# Design review: an antibody Fv against HypA

Target, the hydrogenase maturation factor HypA: MHELSLIEALIEELDNQSKSNEWGKILKVNLKVGAMRQVIPEVMVFAFQVATEGTFLDGAKLELDVVPIRWKCRTCGKEWSEEKATTGLCEECGSVDVELLNGMELEIESLEVEDINVTEN

Starting Fv: VH: EVQLVESGGGLVQPGGSLRLSCAASGFTFSSYSMNWVRQAPGKGLEWVSWISSSSSNIYYADSVKGRFTISRDNAKNSLSLQMNSLRDEDTAVYYCARFAYSRGDGKPGVWGQGTTVTVSS VL: DIQMTQSPSSVSASVGDRVTITCRASQGIDYELAWYQQKPGKAPKFLIYAASKLESGVPSRFSGSGSGTDFTLTISSLQPEDFATYYCLQLYTPPFTFGGGTKVEIK

Computed backbone of the complex, before any changes:
């Protein structure tokens, strides 16, 4: 299911970045998620908590920032926002030539990590 | 050997309170979410509550919301369930449990032996 | 809440029979389904997690299959110690919910 697949991808990315940067314990993950991905925030948070038990991410908190869908018509230039995915037709001129400006984000917005270099753990 | 041992069950009048405890051993308790599950006499199992490894997320069944409080003390390897405003329908054997999830680390699920709560006038 | 509909509610079978128990979720739950066994007066015992993965120490005659909404527990050759009640449990999201149980009895 798509929430579980997104969580697996996130964990893989965090693992790769943590190893590359030799971070201490990750305490918090702020994730930007586009509304076009149609995730249920509660399911994603639960899936993250379960998937990280006993791993290098154990105890880390996941917070989601859901980004609204935003379109631009390439024919008439109208921009509009939506909370849920639609057919993507321009309401002003009826064109199907539209561009998705926001709504497919899956990005680590920020991380809180334990600072090993400062504390000399 | 992984073990979960419940205690604190007993006879209580309707409207009364009782606190259940679950002692965990044989695994890194602080790395795993935990559950309370109950079984009324002659009935099937009913999930009661879940608490994340860090206590950052907690869920309750609708039947117990506002009356029961799950907590854990990771330093003492202890899970607790505070039960207030008890009703006849809360009469059950109460189990603590560690569940195994597909998105988890593959560690086996574990049930305790149960402790009996009887709510009777 | 995700409702779990388990069938049959009981089955009478002989030692050596193949027994199939089904569980249907009211919405998709991916592979997040567990099966467990309970004998009278005893604590439950996990058999299968993630729809199809056997828990440690569970005999290979037990198997699970399915994903999404439809799940099956199969006992390939029923043994005397398998007479018990079997339950499914969805673990996709809280509140976690159980099937109504299937009692397996000797014919």
């Amino acid at each position: 299911m798509h929430e579980l697949s997104l969580i697996e991808a996130l964990i893989e990315e965090l693992d790769n970045q943590s190893k590359s940067n030799e971070w201490g314990k990750i305490l918090k993950v702020n994730l930007k998620v586009g509304a076009m991905r149609q995730v249920i925030p509660e399911v994603m948070v639960f899936a993250f908590q379960v998937a990280t038990e006993g791993t290098f991410l154990d105890g880390a908190k996941l917070e989601l920032d859901v980004v609204p869908i935003r379109w631009k018509c390439r024919t008439c230039g109208k921009e509009w926002s939506e909370e849920k995915a639609t057919t993507g037709l321009c309401e002003e001129c009826g064109s199907v030539d539209v561009e998705l400006l926001n709504g497919m984000e899956l990005e680590i917005e920020s991380l809180e990590v334990e600072d090993i270099n400062v504390t000399e753990n | 050997e992984v073990q979960l041992v419940e205690s604190g069950g007993g006879l209580v009048q309707p409207g009364g309170s009782l606190r259940l405890s679950c002692a965990a051993s044989g695994f890194t308790f602080s790395s795993y979410s935990m559950n309370w599950v109950r079984q009324a006499p002659g009935k099937g199992l009913e999930w009661v509550s879940w608490i994340s490894s860090s206590s950052s997320n907690i869920y309750y069944a609708d039947s117990v919301k506002g009356r029961f409080t799950i907590s854990r003390d990771n330093a003492k390897n202890s899970l607790s369930l505070q039960m207030n405003s008890l009703r006849d329908e809360d009469t059950a054997v109460y189990y603590c449990a560690r569940f195994a999830y597909s998105r988890g680390d593959g560690k086996p699920g574990v049930w305790g032996q149960g402790t009996t709560v009887t709510v009777s006038s | 809440d995700i409702q779990m509909t388990q069938s049959p509610s009981s089955v009478s079978a002989s030692v050596g029979d193949r027994v199939t128990i089904t569980c249907r979720a009211s919405q998709g739950i991916d592979y997040e389904l567990a099966w467990y066994q309970q004998k009278p007066g005893k604590a439950p015992k996990f058999l299968i997690y993630a729809a199809s993965k056997l828990e440690s120490g569970v005999p290979s005659r037990f198997s699970g299959s399915g994903s999404g909404t439809d799940f099956t527990l199969t006992i390939s050759s029923l043994q005397p110690e398998d007479f018990a009640t079997y339950y499914c449990l969805q673990l996709y999201t809280p509140p976690f919910t159980f099937g109504g149980g299937t009692k397996v009895e000797i014919k």

HC and LC mark the antibody's heavy and light chains, each numbered sequentially rather than by an antibody scheme. The site on HypA spans two helical stretches and their adjoining loops. One is N-terminal and includes Glu3, Leu4, Ser5 and Glu8. The other presents hydrophobic Val43, Phe46 and Val50, followed by a loop carrying Glu53 and Asp58.

At the start, LC CDR3 lies against HypA Val43 and Phe46, HC Trp50 also meets Phe46, and HC CDR1 hydrogen-bonds to the acidic loop. HC CDR3 touches both helices, while LC CDR1 reaches HypA Leu4. All structures and outcomes here are computed predictions, plausible but not verified by experiment.

## Candidate 1: HC N57Q

HC Asn57, in CDR2, only grazes HypA Val45 and Gln49. Glutamine keeps the amide and extends it by one methylene.

The candidate is predicted to bind worse than the starting design, which remains the incumbent. The model cannot place it reliably, so there are no contacts to explain the loss.

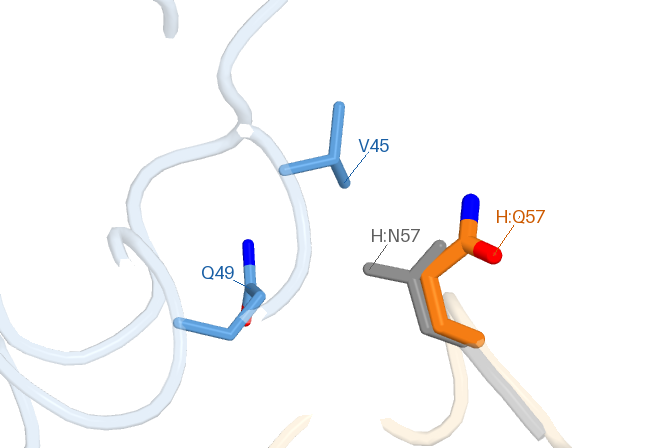
HC N57Q laid onto the earlier pose near HypA Val45 and Gln49, with the old side chain gray, the new one orange and target residues blue. Each close-up shows one of several predicted models, with close polar atoms joined by dashes; only those that persist from model to model count as bonds in the text.

## Candidate 2: LC T93F

LC Thr93, in CDR3, rests against HypA Val43. The mutation replaces this small polar side chain with an aromatic ring.

Predicted binding is far better, and the candidate becomes the incumbent. LC Phe93 keeps the contact with HypA Val43 and also reaches Glu42 and Phe46. The ring probably covers a largely hydrophobic stretch of helix that threonine is too small to span.

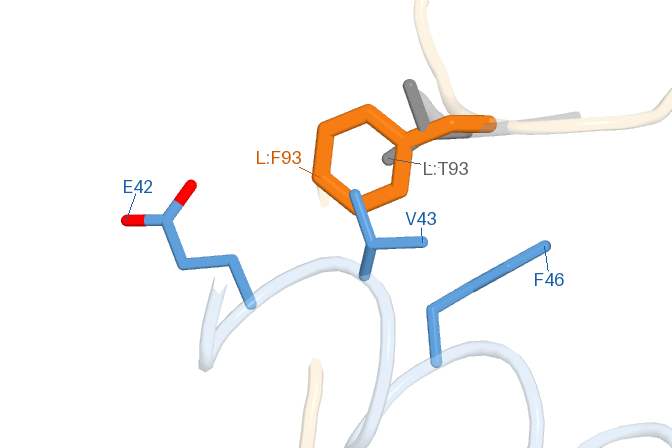
LC T93F with HypA Glu42, Val43 and Phe46.

## Candidate 3: HC N57T

In the new incumbent, HC Asn57 leans on HypA Gln49. Threonine is also polar, but shorter and branched.

The mutation is predicted to be harmless, with no clear gain, and is not kept. HC Thr57 only brushes HypA Gln49, which suggests that this contact contributes little.

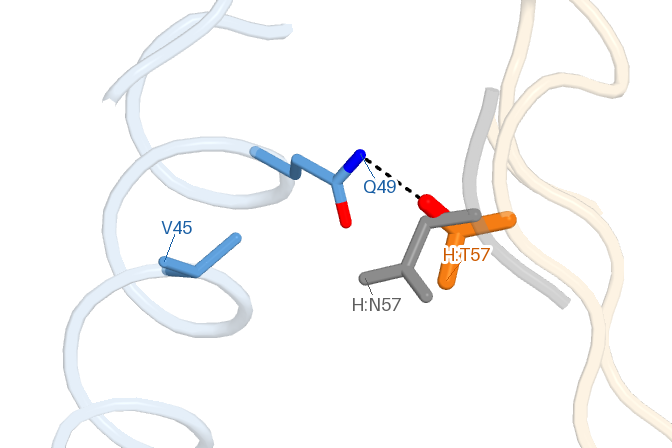
HC N57T with HypA Val45 and Gln49.

## Candidate 4: LC D30N+F93H

LC Asp30, in CDR1, touches HypA Leu4, and LC Phe93 covers HypA Glu42, Val43 and Phe46. One mutation removes a charge, and the other installs a smaller, more polar ring.

Together they are predicted to be very damaging, so the incumbent stands. LC Asn30 hardly reaches HypA Leu4. LC His93 keeps HypA Glu42 and Val43 and hydrogen-bonds to the Glu42 backbone, but loses Phe46. Reduced hydrophobic burial is a plausible cause, though neither mutation can be singled out.

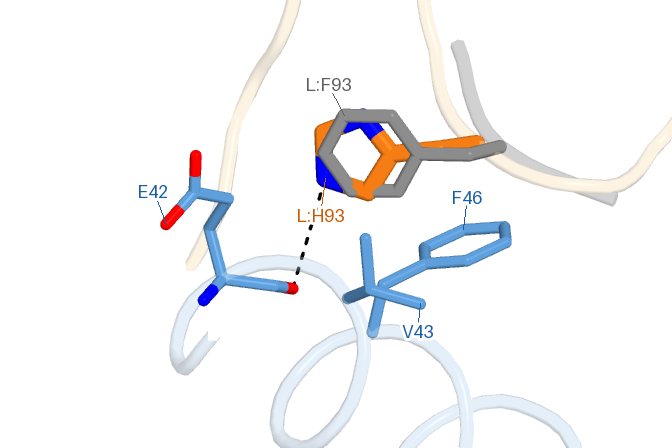
LC F93H with HypA Glu42, Val43 and Phe46.

## Candidate 5: HC R103E

HC Arg103, in CDR3, lies along HypA Leu4, Glu8 and Ala51 and forms a salt bridge with Glu8. Glutamate reverses its charge.

This candidate is predicted to bind far worse and is dropped. No dependable pose emerges, but the swap presumably trades the salt bridge for repulsion from HypA Glu8 and gives up the packing of arginine's long side chain.

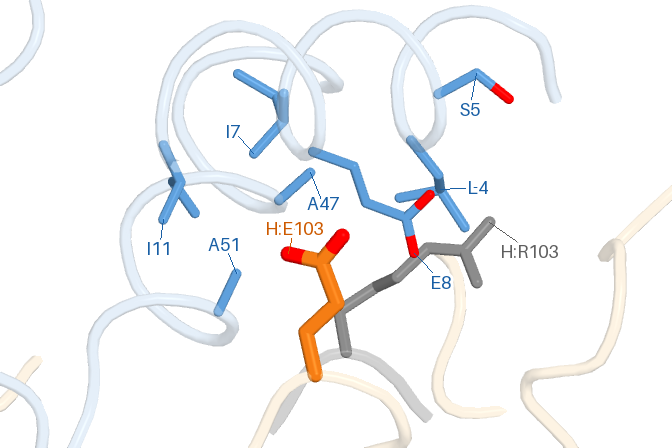
HC R103E laid onto the earlier pose, among HypA residues including Leu4, Glu8 and Ala51.

## Candidate 6: HC Y59W

HC Tyr59, in CDR2, makes glancing contact with HypA Glu42 and Phe46. Tryptophan offers a larger aromatic surface.

The change is predicted to be tolerated without benefit, leaving the incumbent in place. HC Trp59 merely skims HypA Glu42, so the extra surface apparently goes unused.

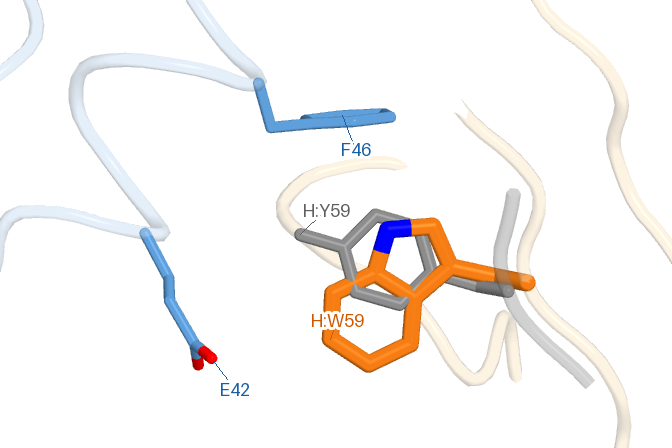
HC Y59W with HypA Glu42 and Phe46.

## Candidate 7: HC Y101L

HC Tyr101, in CDR3, sits against HypA Val50. Leucine is hydrophobic, but lacks the flat ring and hydroxyl.

The mutation is predicted to be very harmful and is discarded. The modelled complex is too uncertain to give new contacts. One possibility is that the ring both covers HypA Val50 and supports the CDR3 loop in a way leucine cannot.

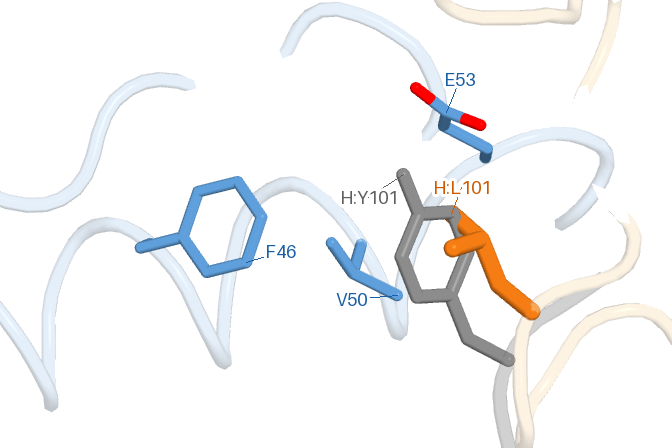
HC Y101L with HypA Phe46, Val50 and Glu53.

## Candidate 8: LC D30R+Y92V

LC Asp30 touches HypA Leu4, while LC Tyr92, in CDR3, hydrogen-bonds to HypA Glu3 and contacts Leu4 and Val43. The pair reverses a charge and shrinks a large side chain.

Predicted binding is about the same, and the incumbent stays. LC Arg30 contacts HypA Met1 and Leu4, hydrogen-bonds to Ser5 and forms a salt bridge with Glu8. LC Val92 reaches only HypA Met1, and LC Glu32 now meets HypA Leu4. Gains at LC 30 may offset losses at LC 92, but the two effects are not separated.

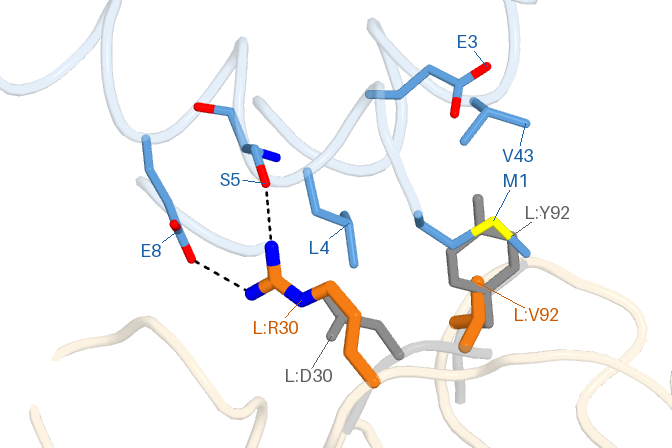
LC D30R+Y92V with HypA Met1, Glu3, Leu4, Ser5, Glu8 and Val43.

## Candidate 9: LC Y92L+P94W

LC Tyr92 spans HypA Glu3, Leu4 and Val43, and nearby LC Pro94 rests on HypA Phe46. Leucine removes the hydroxyl and ring, while tryptophan puts bulk in place of a rigid residue.

The pair is predicted to be severely damaging and is set aside. Without a trustworthy pose, the cause is uncertain. Loss of the tyrosine's contacts, a reshaped loop or crowding at HypA Phe46 could each contribute.

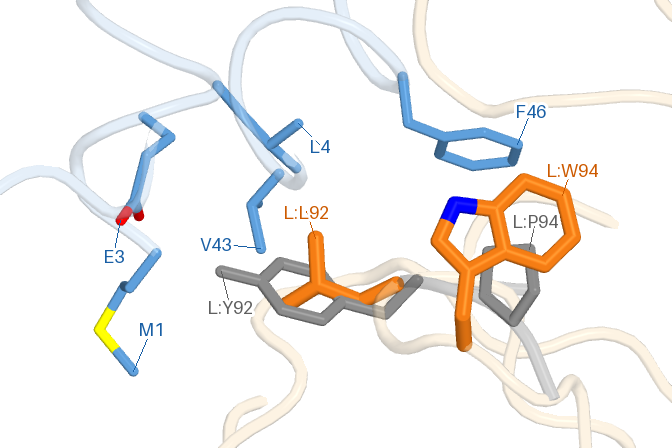
LC Y92L+P94W laid onto the earlier pose, with HypA Met1, Glu3, Leu4, Val43 and Phe46.

## Candidate 10: LC E32V

LC Glu32, in CDR1, is only just in contact with HypA Leu4. Valine replaces the acid with a compact hydrophobic group.

This mutation is predicted to be advantageous and joins LC T93F in the incumbent. LC Val32 and LC Tyr31 both settle against HypA Leu4, while HC Arg103 lets go of it. A nonpolar neighbour probably suits the leucine better, and removing a negative charge near an acidic helix may also help.

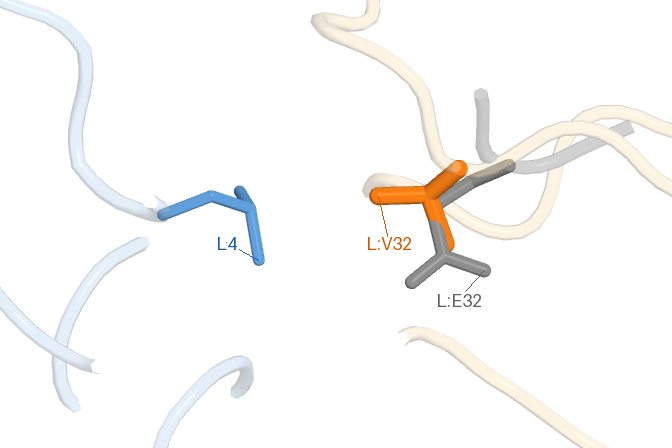
LC E32V with HypA Leu4.

## Candidate 11: LC D30R+Y31H

LC Asp30 and Tyr31 both lie against HypA Leu4. Here they become arginine and histidine.

The result is predicted to bind worse and is not carried forward. LC Arg30 contacts HypA His2 and Leu4 and hydrogen-bonds to Ser5, but LC His31 scarcely reaches Leu4. LC Val32 loses HypA Leu4, and HC Arg103 loses its packing and salt bridge with HypA Glu8. The pair seems to unsettle neighbouring contacts in both chains.

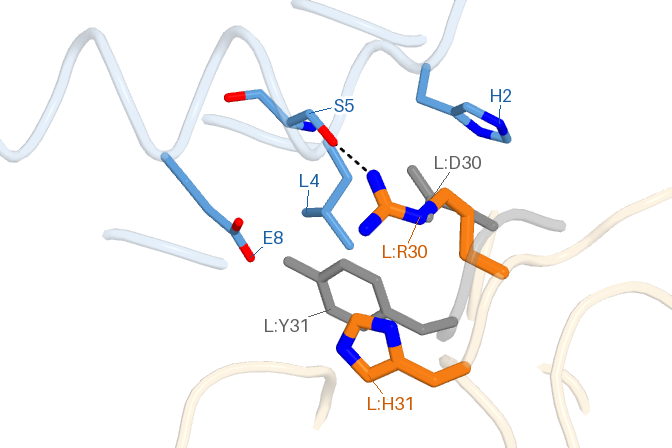
LC D30R+Y31H with HypA His2, Leu4, Ser5 and Glu8.

## Candidate 12: HC N57T+G104L

HC Asn57 now only grazes HypA Gln49, and HC Gly104, in CDR3, has no consistent target contact. Threonine returns at the first position, and leucine adds a side chain at the second.

The combination is predicted to bind better, and both mutations enter the incumbent. HC Thr57 makes no lasting contact, whereas HC Leu104 lies across HypA Glu8, Ile11 and Glu12. HC Ser102 gains a hydrogen bond to HypA Glu8 and takes over the Ala51 contact from HC Arg103, which now hydrogen-bonds to HypA Ser5. LC Asp30 leaves HypA Leu4.

Since HC N57T alone is predicted to be neutral on an earlier incumbent, the leucine is the likelier source of the gain, probably by covering more of the N-terminal helix.

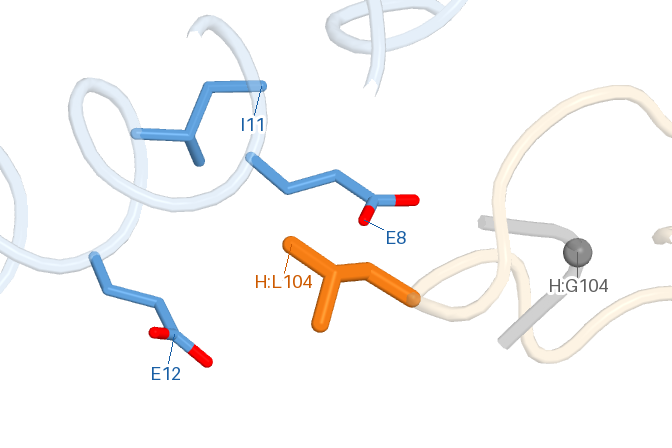
HC G104L with HypA Glu8, Ile11 and Glu12, the old binder laid onto the new pose.

## Candidate 13: LC D30V

LC Asp30 now touches HypA His2 and hydrogen-bonds to both the backbone and side chain of Ser5. Valine's side chain is of similar size but nonpolar.

The swap is predicted to be harmful, so aspartate stays. LC Val30 contacts HypA Leu4, and HC Tyr59 gains a hydrogen bond to HypA Glu42. However, the aspartate's hydrogen bonds disappear, as do those from HC Ser102 to HypA Glu8 and from HC Arg103 to HypA Ser5 and Glu8. This polar network appears to be worth more than another contact with the leucine.

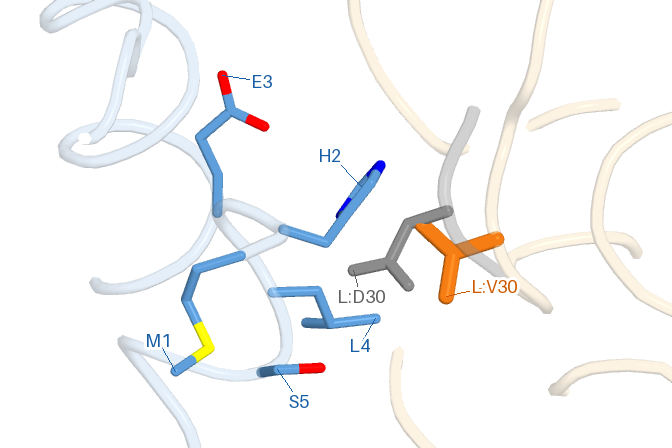
LC D30V with HypA Met1 through Ser5.

## Candidate 14: LC F93Y

LC Phe93 still covers HypA Glu42, Val43 and Phe46. Tyrosine adds a hydroxyl to the ring.

The addition is predicted to be tolerated, with binding essentially unchanged, and the incumbent keeps phenylalanine. LC Tyr93 touches the same residues, suggesting that the shared ring does the work.

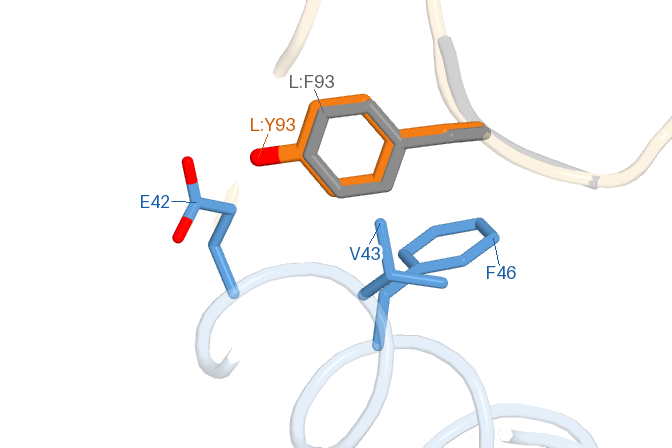
LC F93Y with HypA Glu42, Val43 and Phe46.

## Candidate 15: LC Y31R+F93H

LC Tyr31 contacts HypA Leu4 and Glu8 and hydrogen-bonds to the latter, while LC Phe93 lies over HypA Glu42, Val43 and Phe46. They become arginine and histidine.

Predicted binding is worse, and the incumbent holds. Despite its positive charge, LC Arg31 only brushes HypA Leu4, Ser5 and Glu8. HC Ser102 loses HypA Glu8 and Ala51, and HC Arg103 loses its bond to HypA Ser5. LC His93 keeps the phenylalanine's partners this time. The loss may stem from disruption around LC 31, histidine's greater polarity, or both.

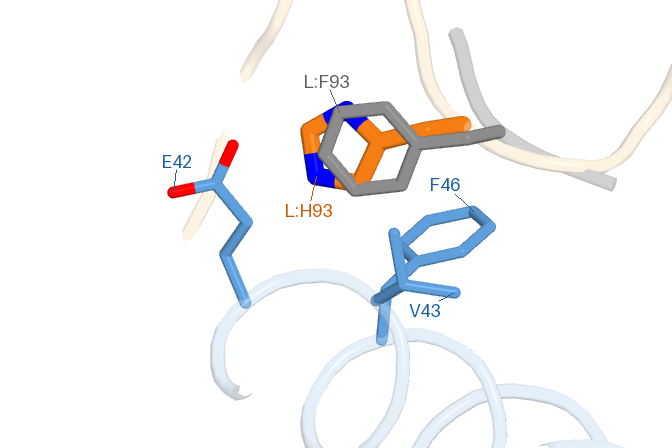
LC F93H with HypA Glu42, Val43 and Phe46.

## Final design: LC E32V+T93F and HC N57T+G104L

Candidate 12 is the best overall. It is predicted to bind far better than the starting Fv, and its interface is modelled with confidence.

Final Fv: VH: EVQLVESGGGLVQPGGSLRLSCAASGFTFSSYSMNWVRQAPGKGLEWVSWISSSSSTIYYADSVKGRFTISRDNAKNSLSLQMNSLRDEDTAVYYCARFAYSRLDGKPGVWGQGTTVTVSS VL: DIQMTQSPSSVSASVGDRVTITCRASQGIDYVLAWYQQKPGKAPKFLIYAASKLESGVPSRFSGSGSGTDFTLTISSLQPEDFATYYCLQLYFPPFTFGGGTKVEIK

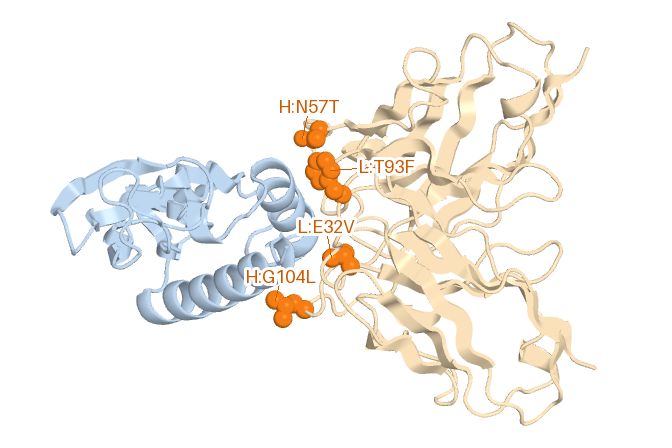
The final complex, with HypA pale blue, the Fv pale orange and side chains that differ from the start as orange spheres.

## What HypA wants from a binder

Over HypA Val43 and Phe46, the predictions favor phenylalanine or tyrosine at LC 93. HC Trp50 and Tyr59 and LC Pro94 and Phe96 complete the hydrophobic surround of Phe46. Tyrosine is strongly preferred to leucine at HC 101, against HypA Val50, and LC Tyr92 links the two helices. HC Ser31 and Ser33 hydrogen-bond to HypA Asp58 and Glu53, respectively, though their importance is untested.

Along the N-terminal helix, the predictions favor mixed chemistry. Hydrophobic side chains suit LC 32, against HypA Leu4, and probably HC 104, near HypA Ile11. HypA Ser5 and Glu8 are served by polar partners: HC Ser102, positively charged HC Arg103, and LC Asp30 and Tyr31.

The predictions argue against an acid at HC 103, valine at LC 30 and glutamine at HC 57, and show no reward for tryptophan at HC 59. Histidine at LC 93 and replacement of LC Tyr31 or Pro94 also look unfavorable, although that evidence comes only from paired mutations.